The target is a YwqJ-related putative deaminase from Pseudomonas.

Target sequence: MTVTVDALIRVADGEKRRGRMSGAASELNVKNRFFWGVSSFEHPVHQMVQDALSRVPSGTRAPWHGWCAEVSCLSQSFDDSVDPDGGAIRTINIGGSGKGHGKLKKPCTSCDVLLKDLGVNHA

Starting nanobody sequence, numbered sequentially along the chain: DVQLQESGGGSVQAGGSLTLSCTASGLNFRYNILGWYRQAPGKERELIATINSNGFTYYKDSVQGRFIITRDNTGDNTKSTVTLQMNRLKPEDTAVYYCNTGEEGDDEQTWGQGTRVTVSS

The two are predicted to dock like this:
């Protein structure tokens, strides 16, 4: 029997198995090129994403501005020389966050602006 | 339960410096973003500085270069101390300063009681 496993769910499950009790995971799809990220990631942010983050009005920024799961995905796409414009992103909760593990989550106020600025659609 | 305790507020003349401190406990802070907000009379609370567990920071433009946020977690990440060094203070920095912790995905944030900073001309 072949079981189809959603890669984004696998990312979130992996974080939970590592003992993470909250957070978010994202999947960016740009013309069938996939990037996965988690909130509070530890890698650097590509300059193109840093520039876009700086354009988010200060009154709109979430407390975790710059560390959203979506930022990780976007940074990785630029690192691989993939322009995310026209791409689609899905974000889900990790652990007990929001409506529960694996449940779809809307972008935070920072990333809502960021995604529009970079031309990325969200679920 | 998450507990946040601010300290270090007070009165200072313009051009002076103050250091705020916040001790946070009651959660695993490995993934939490710690930050400082302020609220001046009649204004909305505004985010002024944040720091993640690896020491990466973001600052509101008006405090960039004057304020320095730093963070020190215990080895097991159950306690964290976040510090805001405020230099070259201006009267417009007068506000109640709150520390805060949050993580993407949480609908609620935890706030401290606040510490008052007054900057006189």
């Amino acid at each position: 029997m072949t079981v189809t496993v959603d890669a984004l769910i696998r990312v979130a499950d992996g974080e939970k198995r590592r003992g993470r009790m909250s957070g978010a995971a994202s999947e960016l799809n740009v013309k069938n090129r996939f990037f996965w990220g988690v909130s509070s990631f530890e890698h650097p942010v590509h300059q193109m994403v840093q520039d876009a983050l700086s354009r988010v009005p200060s009154g709109t920024r979430a407390p975790w501005h710059g560390w959203c799961a979506e930022v990780s995905c976007l940074s990785q796409s630029f690192d691989d020389s993939v322009d995310p414009d026209g791409g689609a992103i899905r974000t889900i909760n990790i652990g007990g966050s929001g409506k529960g593990h694996g449940k779809l989550k809307k972008p935070c106020t920072s990333c809502d602006v960021l995604l529009k600025d970079l031309g990325v659609n969200h679920a | 339960d998450v507990q946040l305790q601010e300290s270090g507020g007070g009165s200072v003349q313009a051009g002076g410096s103050l250091t705020l401190s916040c001790t946070a406990s009651g959660l695993n802070f490995r993934y939490n973003i710690l930050g400082w907000y302020r609220q001046a009379p009649g204004k909305e609370r505004e985010l002024i500085a944040t720091i993640n567990s690896n020491g990466f920071t973001y600052y509101k433009d008006s405090v960039q270069g004057r304020f320095i946020i730093t963070r020190d977690n215990t080895g097991d990440n159950t306690k964290s101390t976040v510090t805001l060094q405020m230099n070259r203070l201006k009267p417009e920095d007068t506000a109640v300063y709150y520390c805060n912790t949050g993580e993407e995905g949480d609908d609620e944030q935890t706030w401290g009681q606040g510490t008052r900073v007054t900057v006189s001309s």

All structures and outcomes described here are computational predictions, and none has been tested experimentally.

## Mutant 1: E103K and G105L

With E103K and G105L together in CDR3, predicted binding is reduced relative to the parent sequence, here the starting nanobody. Binder Glu103 forms a salt bridge with target Arg20, hydrogen-bonds to Ser22 and lies against Gly23, while binder Gly105 makes a backbone-to-backbone hydrogen bond with target Gly98. The mutant cannot be placed on the target with confidence. Lysine may be repelled by Arg20, and leucine may crowd the backbone contact, but the two effects cannot be separated.

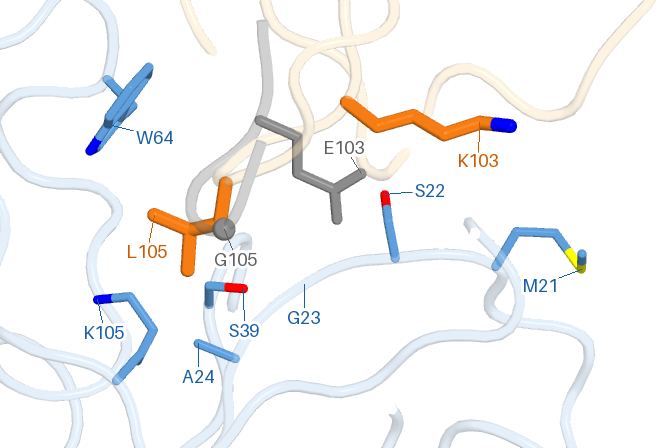
E103K and G105L near target Ser22, Gly23 and Ala24, with old side chains in gray, new ones in orange and target residues in blue. Here and below, any dashes link polar atoms that lie close in one sampled model; some don't hold up in repeat predictions, and the text doesn't count them.

## Mutant 2: E104V

Computed binding goes down with E104V in CDR3. Binder Glu104 sits among target Ala24, Ser39, Trp64, Cys68 and Lys105, forming a salt bridge with that lysine and a hydrogen bond to the backbone of Ala69, although the like charge of target Glu70 is close. Valine is shorter and can make neither polar interaction, which probably explains why no reliable binding mode emerges.

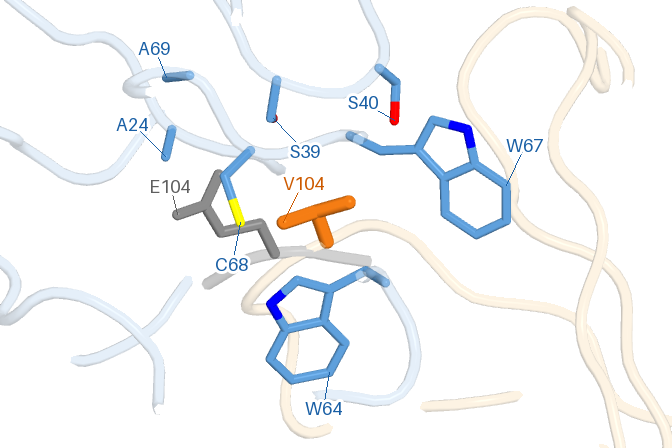
E104V with target Ala24, Ser39, Trp64, Cys68 and Ala69.

## Mutant 3: E104I

The E104I mutant is predicted to bind more weakly than the parent sequence. Isoleucine offers more nonpolar surface than valine, but it too lacks the carboxylate that engages target Lys105 and Ala69. Its placement on the target is uncertain, suggesting that an extra carbon does not make up for those bonds.

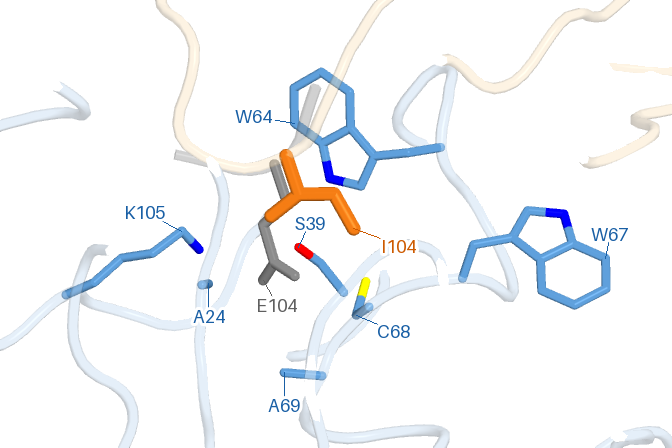
E104I with target Ala24, Trp64, Cys68, Ala69 and Lys105.

## Mutant 4: G105R

Predicted binding is reduced by G105R in CDR3. The backbone hydrogen bond from binder Gly105 to target Gly98 gives way to a complex with no dependable geometry. Glycine permits close approach and backbone angles that other residues disfavor, so the loop may need a very small or flexible residue here. That would also fit the earlier mutant containing Leu105.

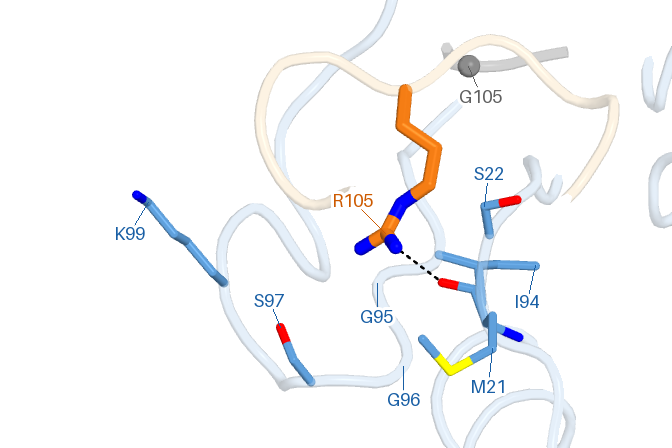
G105R with target Ser22, Gly95, Gly96, Ser97 and Lys99.

## Mutant 5: E104L

E104L lowers computed binding. Leucine branches farther from the backbone than valine or isoleucine and is closer to glutamate in shape, yet the nanobody again has no well-defined position on the target. The shared loss of the bonds to target Lys105 and Ala69 is a likelier cause than the branching pattern.

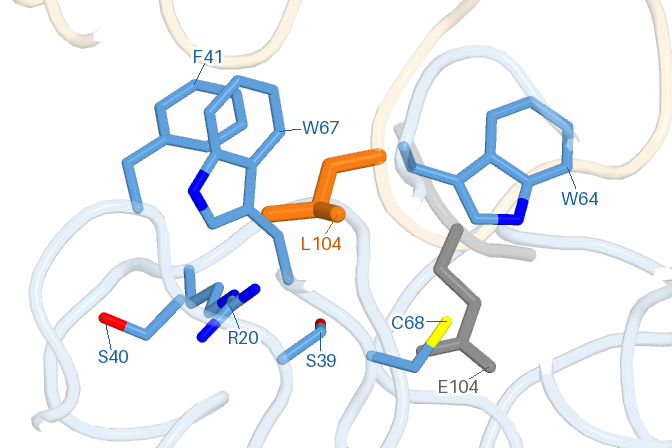
E104L with target Ser39, Ser40, Trp64, Trp67 and Cys68.

## Mutant 6: I51L and Y58H

Combining I51L and Y58H in CDR2 leaves predicted binding essentially unchanged. Binder residue 51 makes no persistent target contact as either isoleucine or leucine. Binder Tyr58 rests against target His65, Gly66 and Trp67, whereas the smaller histidine retains only His65. The pair is tolerated despite this narrower contact, but neither substitution is carried forward.

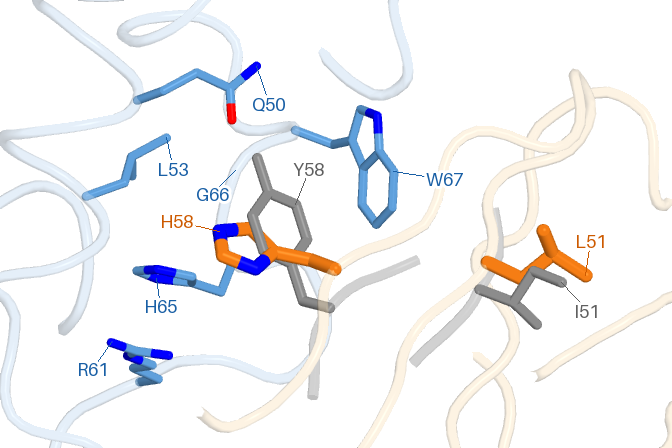
Y58H and I51L, shown with target Leu53, His65, Gly66 and Trp67.

## Mutant 7: N54S

With N54S in CDR2, computed binding stays about the same. Binder Asn54 lies against target Glu42, and serine keeps that contact while adding a hydrogen bond. Binder Thr50 also gains a hydrogen bond to target Trp67. The new bonds may do little more than replace bonds to water, and the parent sequence is retained.

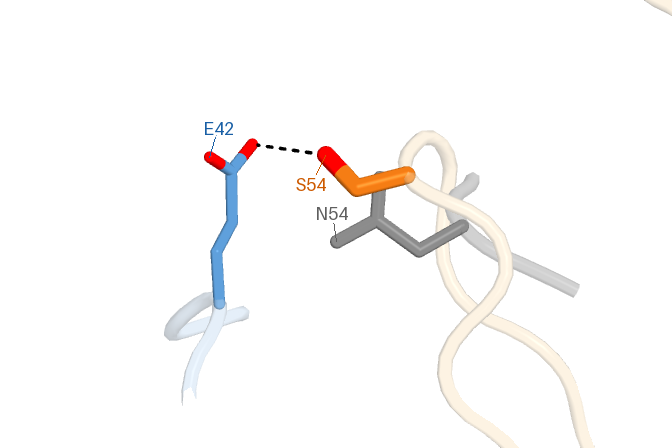
N54S beside target Glu42.

## Mutant 8: Y58F

Predicted binding is improved by Y58F in CDR2. Like tyrosine, binder Phe58 contacts target His65 and Trp67, but it exchanges Gly66 for Leu53, which lies in a target helix. Binder Thr50 also comes to rest against Trp67. Removing the hydroxyl plausibly lets the ring settle against nonpolar surface without burying a polar group. This mutant becomes the parent sequence.

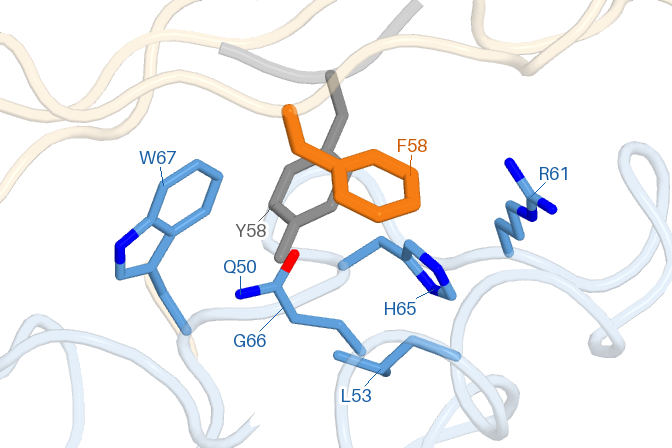
Y58F with target Leu53, His65, Gly66 and Trp67.

## Mutant 9: F56D

Computed binding goes up with F56D in CDR2. In the parent sequence, binder Phe56 contacts target Glu42 and Trp67, both of which aspartate only grazes. Meanwhile, binder Ser53 gains a hydrogen bond to Glu42. Removing the bulky ring may let the loop adjust, although the contacts of Asp56 itself do not explain the gain. F56D joins Y58F in the parent sequence.

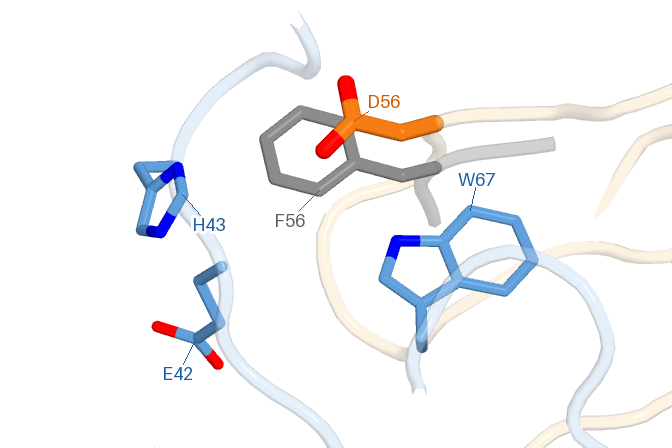
F56D with target Glu42, His43 and Trp67.

## Mutant 10: E104F

The E104F mutant is predicted to bind much more weakly, and its position on the target is unresolved. Phenylalanine gives up the salt bridge to target Lys105 and the hydrogen bond to Ala69, and may also be too bulky for the space beside Trp64 and Cys68. Together with the aliphatic replacements, it suggests that this site requires polar bonding as well as a steric fit.

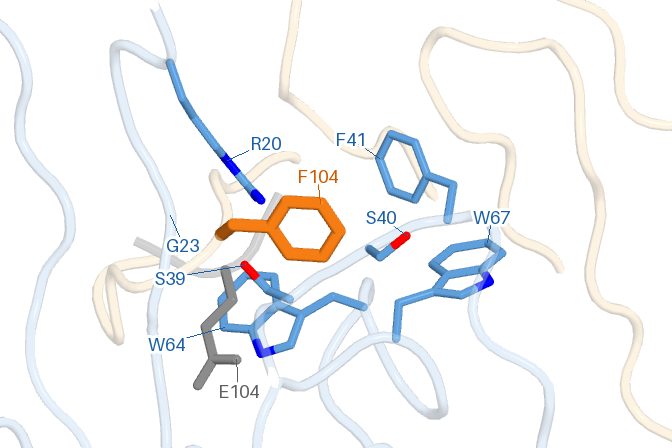
E104F with target Ser39, Ser40, Phe41, Trp64 and Trp67.

## Mutant 11: N52L

N52L in CDR2 sharply reduces predicted binding. Binder Asn52 lies against target Trp67, a seemingly suitable partner for leucine, yet the mutant yields no trustworthy arrangement of the complex. That single contact does not explain so large a loss. The asparagine amide may help to shape the CDR2 turn, which leucine could not do in the same way.

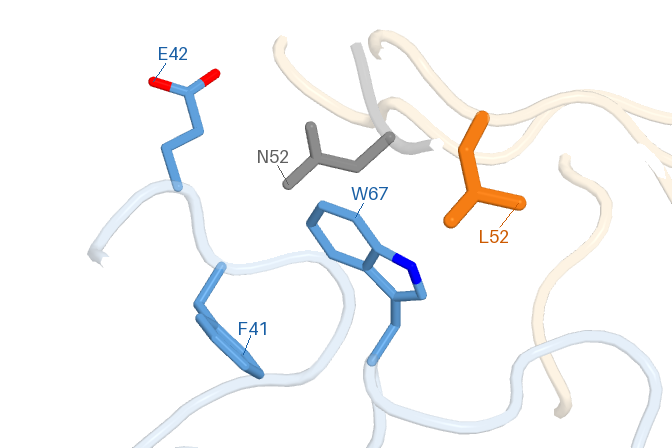
N52L with target Phe41, Glu42 and Trp67.

## Mutant 12: F58Y

Computed binding goes down steeply when F58Y restores the original tyrosine. Binder Tyr58 keeps the contacts of phenylalanine with target Leu53 and His65 but loses Trp67. Elsewhere, binder Asn54 loses contact with target Glu42, while framework Tyr37 gains one with target Pro63. The result agrees with Y58F in suggesting that the hydroxyl is unfavorable here, this time with Asp56 present.

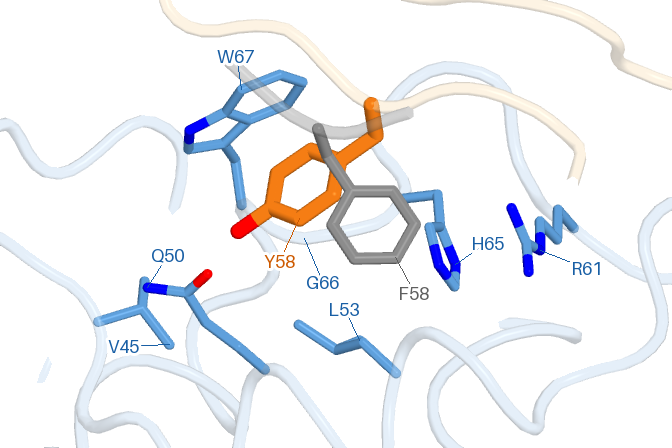
F58Y with target Gln50, Leu53, His65 and Trp67.

## Mutant 13: T50P and Q109M

The mutant carrying T50P in CDR2 and Q109M in CDR3 is predicted to bind more tightly. Binder Thr50 contacts only target Trp67, whereas proline also reaches His65. Binder Gln109 contacts target Pro63, and methionine adds Trp64. Framework Tyr37 also comes against Pro63. Both substitutions place less polar side chains on this ring-rich target loop, which may account for the gain, though their separate contributions are unknown. Both enter the parent sequence.

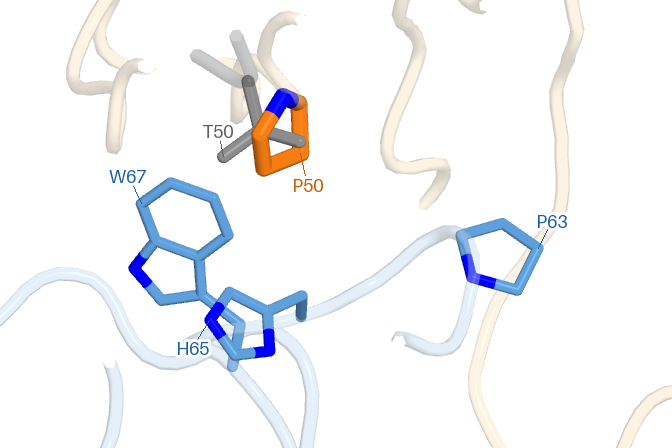
T50P with target Pro63, His65 and Trp67.

## Mutant 14: G102F

Predicted binding is greatly reduced by G102F in CDR3. Binder Gly102 only brushes target Trp64, whereas phenylalanine lies against both Pro63 and Trp64. Other contacts shift: binder Arg30 gains a salt bridge with target Glu42, binder Glu103 meets target Gly23, and binder Ile33 replaces Tyr31 in packing against target Ser40. The added contacts do not explain the loss, but the ring may distort CDR3 or tilt the nanobody out of its preferred fit.

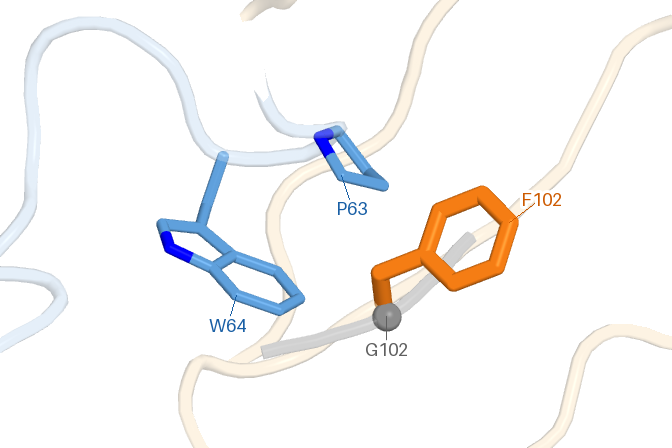
G102F with target Pro63 and Trp64.

## Mutant 15: E103Q

With E103Q in CDR3, computed binding goes up. The salt bridge from binder Glu103 to target Arg20 becomes a hydrogen bond from glutamine, and contact with target Ser22 persists. A negative charge is therefore dispensable here. The neutral amide may cost less to remove from water, or may ease repulsion among the acidic residues of CDR3. E103Q is added to the parent sequence.

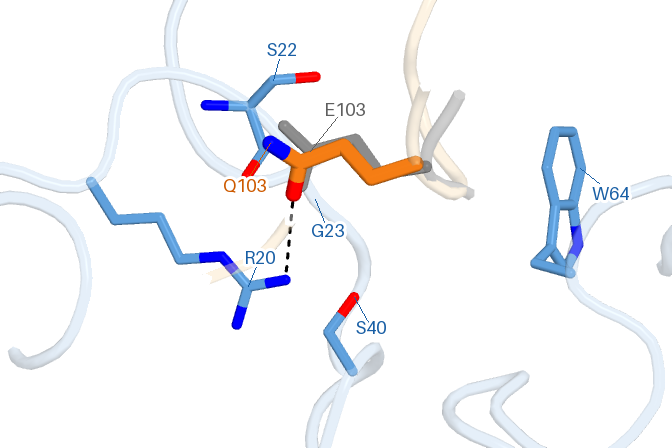
E103Q with target Arg20, Ser22 and Gly23.

## Mutant 16: S53P and F58L

Together, S53P and F58L in CDR2 lower predicted binding substantially. Binder Ser53 hydrogen-bonds to target Glu42, whereas proline makes no lasting target contact. In the current parent sequence, binder Phe58 spans target Gln50, Leu53, His65, Gly66 and Trp67, of which leucine keeps only His65 and Trp67. Binder Asp106 also loses a hydrogen bond to target Ser22. Either substitution could be responsible, and neither is kept.

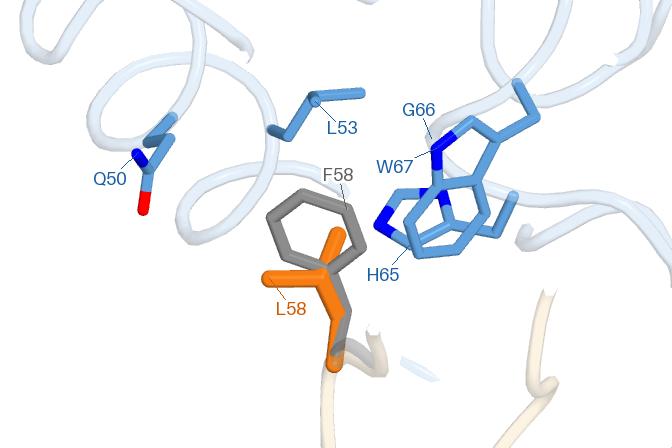
F58L with target Gln50, Leu53, His65, Gly66 and Trp67.

## Resulting design and target preferences

The best design is mutant 15, which carries T50P, F56D, Y58F, E103Q and Q109M. Its interface is modelled with confidence, and it is predicted to bind much more tightly than the starting nanobody.

Final sequence: DVQLQESGGGSVQAGGSLTLSCTASGLNFRYNILGWYRQAPGKERELIAPINSNGDTFYKDSVQGRFIITRDNTGDNTKSTVTLQMNRLKPEDTAVYYCNTGQEGDDEMTWGQGTRVTVSS

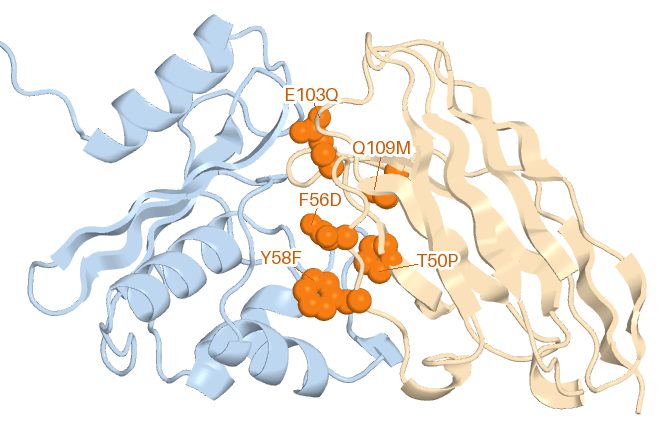
The whole final complex, with the target in pale blue, the binder in pale orange and side chains that differ from the start as orange spheres.

The predictions favor largely nonpolar coverage of the target loop from Pro63 to Trp67, supplied by binder Ile33, Tyr37, Pro50, Phe58 and Met109. Pro50 and Met109 are supported only as a pair. At binder position 58, phenylalanine, which also reaches target Leu53, is preferred to tyrosine, while position 56 does better with a small, polar aspartate than with phenylalanine.

Beside that loop, the predictions favor specific polar interactions. Binder Glu104 appears to be an anchor, bonding to target Lys105 and the Ala69 backbone, and position 103 prefers neutral glutamine facing target Arg20. Further hydrogen bonds link binder Tyr31, through the backbone, to target Ser40, binder Ser53 to target Glu42, and binder Asp106 to target Ser22.

The changes to avoid, according to the predictions, are hydrophobic replacements for binder Glu104, leucine in place of Asn52, and bulky residues in place of Gly102 or Gly105. The pairs E103K with G105L and S53P with F58L are also disfavored. Additional contacts alone are no guarantee of tighter predicted binding to this target.